# Antibody replacements against a YafQ family toxin

The target was a type II toxin-antitoxin system YafQ family toxin from Levilactobacillus.

Target sequence: MTKIKIRQTRTFKRELKTLGKQHYPVSLIADCIQAIVTKDNAKKARIHDHALQGQWQGFREFHPARLQKHHGHYDGWIVIYQIDQSILTLTLVTTGSHDVLRIKKKSSF

Starting antibody Fv, with heavy (H:) and light (L:) chains each numbered sequentially: VH: EVQLVESGGGLVQPGGSLRLSCAASGFNLELFRIHWVRQAPGKGLEWVASILPFLDETYYADSVKGRFTISADTSKNTAYLQMNSLRAEDTAVYYCARAKGAYPTGLLLLYWGQGTLVTVSS VL: DIQMTQSPSSLSASVGDRVTITCRASQSIYNYLAWYQQKPGKAPKLLIYSATSLQSGVPSRFSGSRSGTDFTLTISSLQPEDFATYYCQQYYSTSNVQLTFGQGTKVEIK

All structures and changes in binding came from computation, not measurement.

Round 1. H:A102V enlarged a CDR-H3 alanine that lay against target S27 and made a backbone hydrogen bond to target D31. In the prediction, this seemed to hurt binding, so the starting design remained the parent. Valine touched target D31, Q34 and K43, and H:L52 reached target A30, but both original interactions were gone. The branched side chain probably did not fit where alanine had sat.

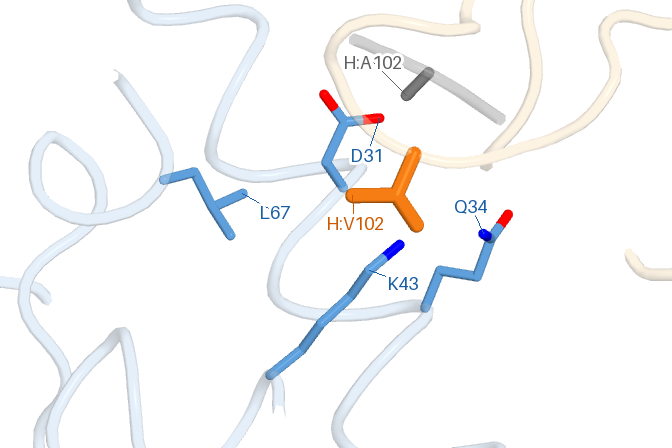
H:A102V near target D31, Q34, K43 and L67, with the old binder laid onto the new pose (old side chain gray, new orange, target residues blue). Only one of the repeated predictions is pictured each time, with dashes for its possible hydrogen bonds; a bond that most other predictions lack is treated as absent in the text.

Round 2. H:N28K + H:A99S changed a CDR-H1 asparagine that grazed target I4 and I6, and a CDR-H3 alanine with no lasting target contact. The variant was expected to bind more tightly and became the parent. H:K28 hydrogen-bonded to the backbone of target T2 and I4 and rested against I6, while H:S99 made no stable contact. Lysine's reach toward backbone carbonyls plausibly explained the gain, although neither replacement was tried alone.

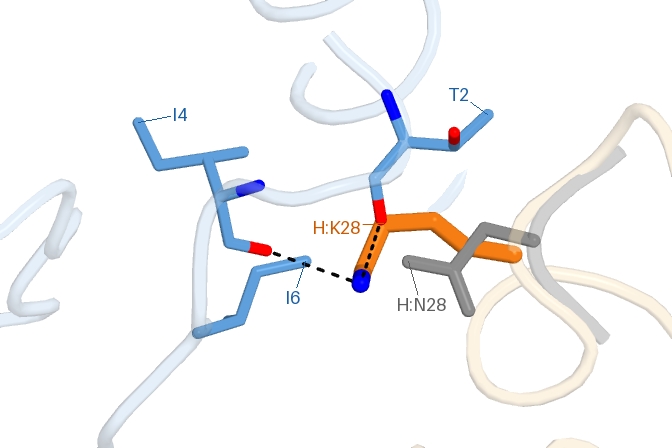
H:N28K with target T2, I4 and I6.

Round 3. H:F27R + H:L52E put charges in place of a CDR-H1 phenylalanine that brushed target T2 and a CDR-H2 leucine that brushed target S27. Predicted binding was far down on the parent, which was retained. No reliable pose emerged. Either charge may have disrupted nonpolar packing around the loops, but their effects could not be separated.

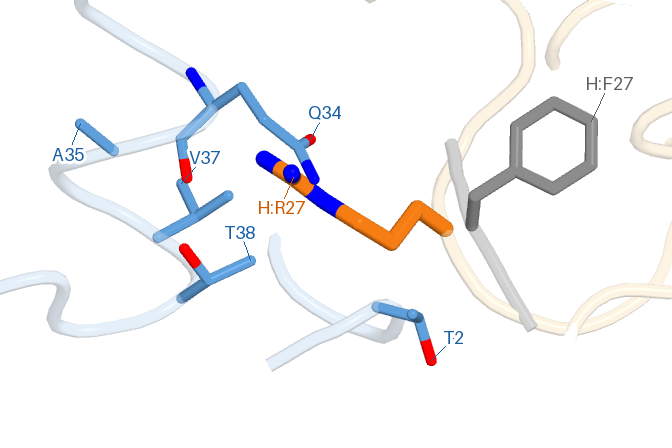
H:F27R laid onto the parent's pose, with target T2, Q34, A35, V37 and T38.

Round 4. H:F27W enlarged the aromatic ring that had lightly touched target T2. Computed binding worsened greatly, and the replacement was dropped. Tryptophan found no persistent target contact, and H:Y103 lost a hydrogen bond it had made to target Q68 in the parent. Position H:27 may therefore have supported the shape of the binding loops, a role suited to phenylalanine's size and nonpolar ring.

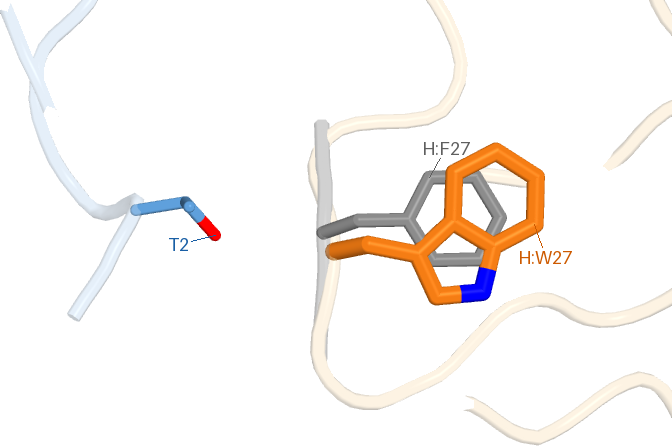
H:F27W with target T2.

Round 5. H:L52H placed a polar ring where leucine had skimmed target S27. With it, the binder was predicted to grip the target much worse, so leucine stayed. The complex was too uncertain for new contacts to be read. Leucine's shape and nonpolar surface apparently mattered more than its slight contact suggested, perhaps by supporting CDR-H2.

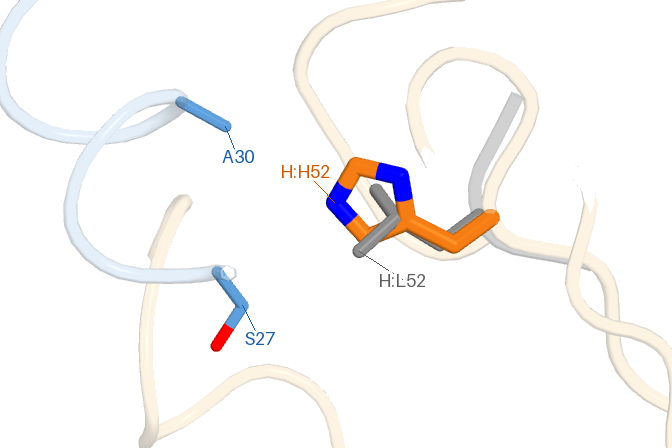
H:L52H laid onto the parent's pose, with target S27 and A30.

Round 6. H:L31F + H:A102S altered the CDR-H1 leucine nestled among target I6, A30, I33 and Q34, and the alanine that met target S27 and D31. The pair seemed to hurt modelled binding severely and was discarded. No dependable pose was found. Phenylalanine might have overfilled the leucine's site, or serine's hydroxyl might have been unwelcome against the target helix; the round could not distinguish these possibilities.

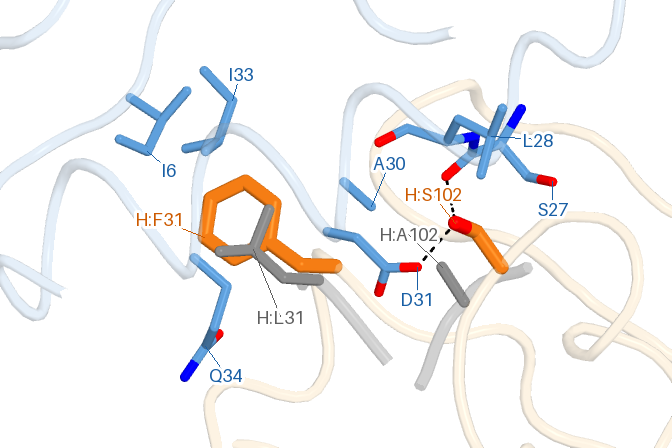
H:L31F + H:A102S with target I6, S27, L28, A30, D31, I33 and Q34.

Round 7. H:L55V shortened a CDR-H2 leucine that pressed against target L16, V26 and S27. The variant was expected to bind less tightly than the parent and was not kept. Valine held on to target L16 but lost V26 and S27, although H:K28 gained packing against target T2. Since both side chains were hydrophobic, the likely problem was reach: valine was too short to span the patch.

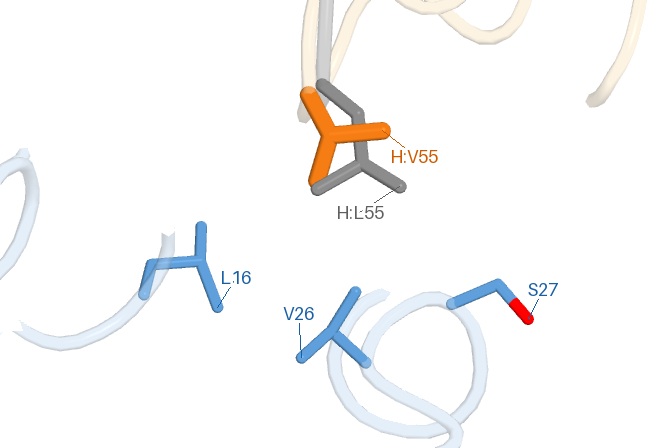
H:L55V with target L16, V26 and S27.

Round 8. H:L52V + H:L55V shortened both the leucine that grazed target S27 and the one that covered target L16, V26 and S27. Predicted binding fell sharply, leaving the parent unchanged. H:V52 settled against target S27, H:V55 touched only target L16, and the pose moved. H:L31 gained a backbone hydrogen bond to target Q34, while H:R33 gained a hydrogen bond to target S27 and a salt bridge with D31. However, H:K28 lost target I6, and H:F54 lost target I29 and A30. Comparison with round 7 suggested that H:L52V added to the damage, and that the new polar bonds did not repay the lost hydrophobic packing.

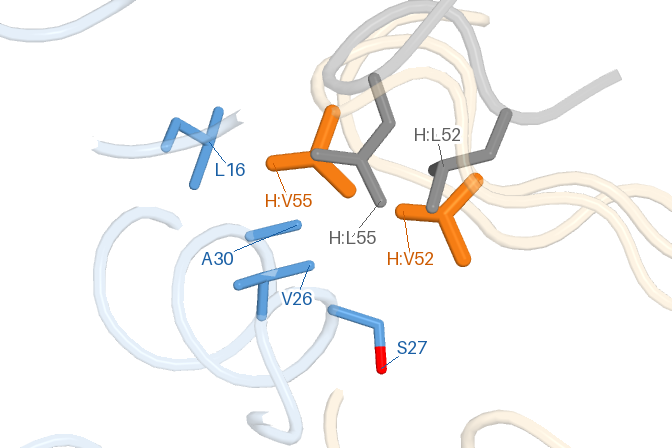
H:L52V + H:L55V with target L16, V26, S27 and A30.

Round 9. H:Y103M removed a CDR-H3 tyrosine that lay across target P25, S27, L28 and Q68, with a hydrogen bond to Q68 and a backbone hydrogen bond to D31. Modelled binding worsened markedly, and tyrosine was retained. Methionine preserved only the contact with target S27 and the backbone bond to D31. A narrow, flexible chain presumably could not stand in for the broad ring and its hydroxyl.

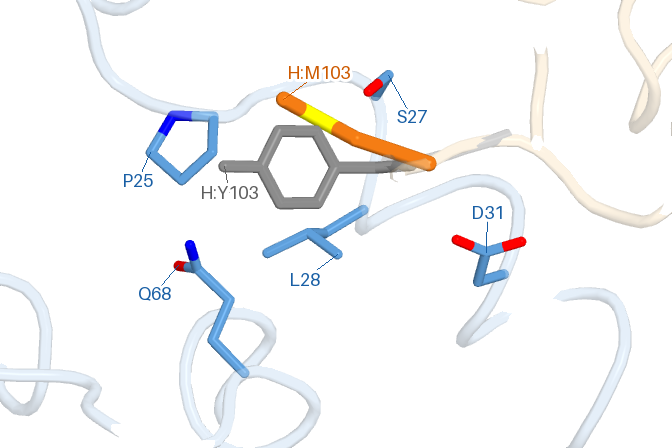
H:Y103M with target P25, S27, L28, D31 and Q68.

Round 10. H:L108Y replaced a CDR-H3 leucine that had no sustained contact with the target. This binder was predicted to grip the target better and became the parent. Tyrosine made no steady contact either, while H:K28 lost its hydrogen bond to the target T2 backbone and H:Y103 lost its packing against target S27. The contacts did not explain the gain; an indirect effect on loop conformation was possible.

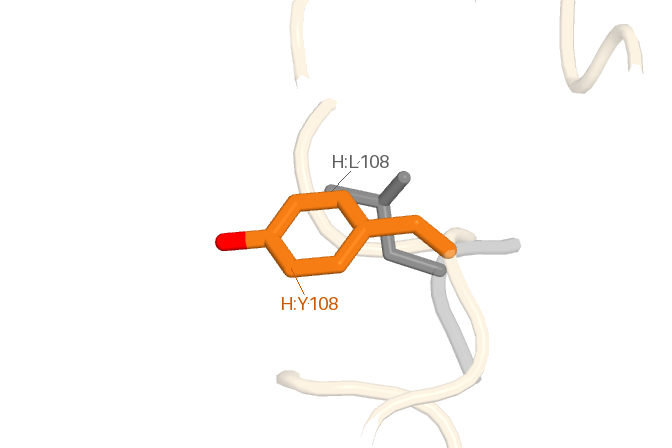
H:L108Y, with no target residue near enough to be drawn.

Round 11. H:R33D reversed the charge of a CDR-H1 arginine that only just reached target S27. The replacement seemed to hurt predicted binding badly and was set aside. The antibody could not be placed with confidence. Aspartate might have been repelled by target D31, which arginine had reached in round 8, or might have removed support within the antibody.

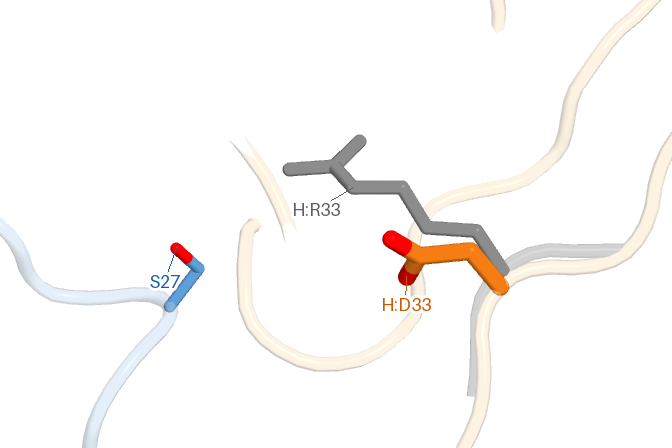
H:R33D laid onto the parent's pose, with target S27.

Round 12. H:L52N exchanged the leucine at the edge of target S27 for a polar residue of similar size. The variant was expected to bind far less tightly than the parent and was not carried forward. It gave no trustworthy pose. Together with the glutamate, histidine and valine variants, this suggested that H:52 needed both leucine's hydrophobicity and its shape.

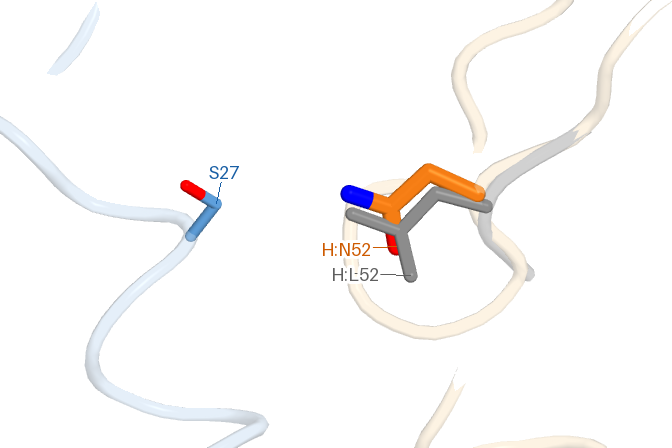
H:L52N laid onto the parent's pose, with target S27.

Round 13. H:A102R introduced a long, positive side chain at the alanine that touched target S27 and bonded through its backbone to target D31. Computed binding dropped steeply, so alanine stayed. The pose was unresolved. Although arginine could in principle pair with target D31, the result, like that for valine, pointed to little room beside the helix.

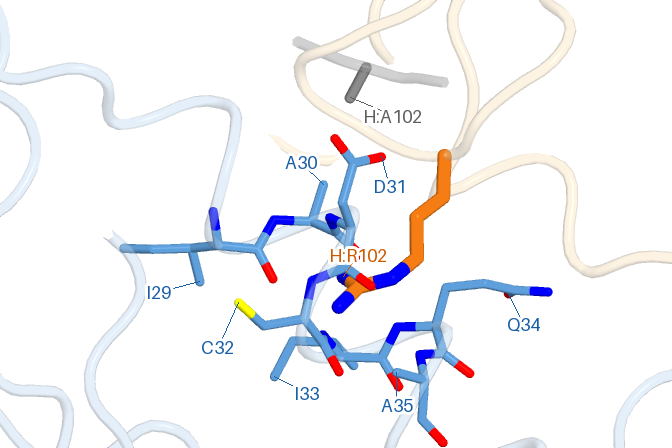
H:A102R laid onto the parent's pose, with target I29, A30, D31, C32, I33, Q34 and A35.

Round 14. H:P104R replaced a CDR-H3 proline in glancing contact with target S27. Predicted binding improved, and the replacement was kept. Arginine also only grazed target S27, so direct contacts did not account for the improvement. Releasing proline's backbone constraint, or adding positive charge, may have helped.

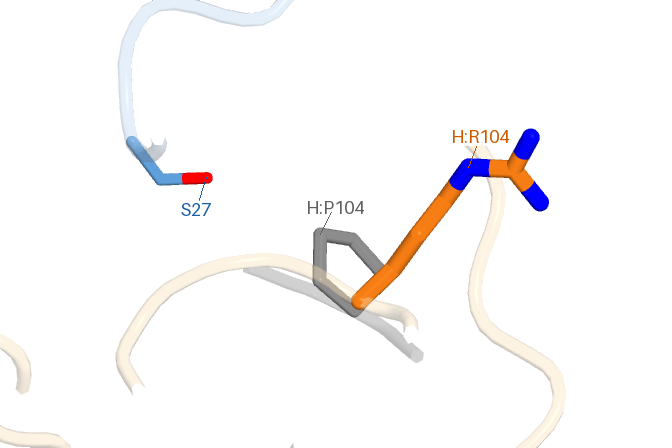
H:P104R with target S27.

The best design overall carried H:N28K + H:A99S + H:L108Y + H:P104R. It was predicted to bind far better than the starting antibody, and its interface was modelled with confidence.

Final sequence: VH: EVQLVESGGGLVQPGGSLRLSCAASGFKLELFRIHWVRQAPGKGLEWVASILPFLDETYYADSVKGRFTISADTSKNTAYLQMNSLRAEDTAVYYCARSKGAYRTGLYLLYWGQGTLVTVSS VL: DIQMTQSPSSLSASVGDRVTITCRASQSIYNYLAWYQQKPGKAPKLLIYSATSLQSGVPSRFSGSRSGTDFTLTISSLQPEDFATYYCQQYYSTSNVQLTFGQGTKVEIK

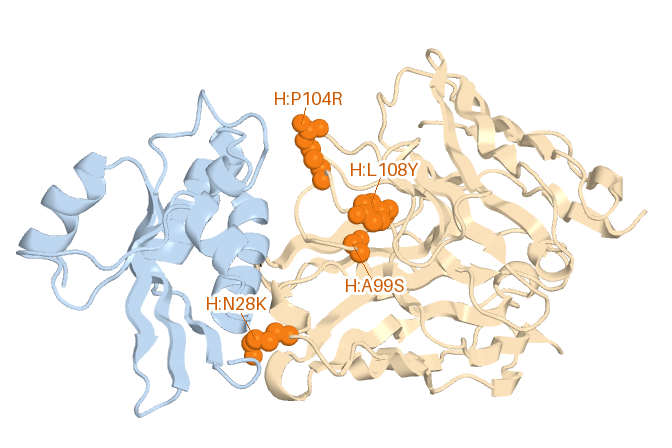
The whole final complex, with the target pale blue, the binder pale orange and side chains that differ from the start as orange spheres.

Against this target, the predictions favored a largely hydrophobic heavy-chain interface secured by backbone hydrogen bonds. In CDR-H1, they favored a long hydrogen-bond donor, H:K28, reaching the target I4 backbone, though it was tested only alongside H:A99S. Aliphatic H:L31 covered target I6, A30, I33 and Q34, and aromatic H:F32 also met Q34. In CDR-H2, aromatic H:F54 lay against target I29, A30 and L92 and made a backbone hydrogen bond to Q8; neither of these phenylalanines was varied. H:L55 supplied the length to span target L16, V26 and S27. In CDR-H3, the preference was for small H:A102 beside target S27 and broad, aromatic H:Y103 over target P25, L28 and Q68, both with backbone bonds to D31.

The predictions disfavored bulk at H:102, shortening H:L55 and removing the ring of H:Y103. They also favored keeping H:F27, H:R33 and H:L52 despite their faint target contacts, avoiding a larger ring at the first, a negative charge at the second, and polar or shorter side chains at the third. Arginine at H:104 and tyrosine at H:108 were favored for reasons the contacts did not reveal.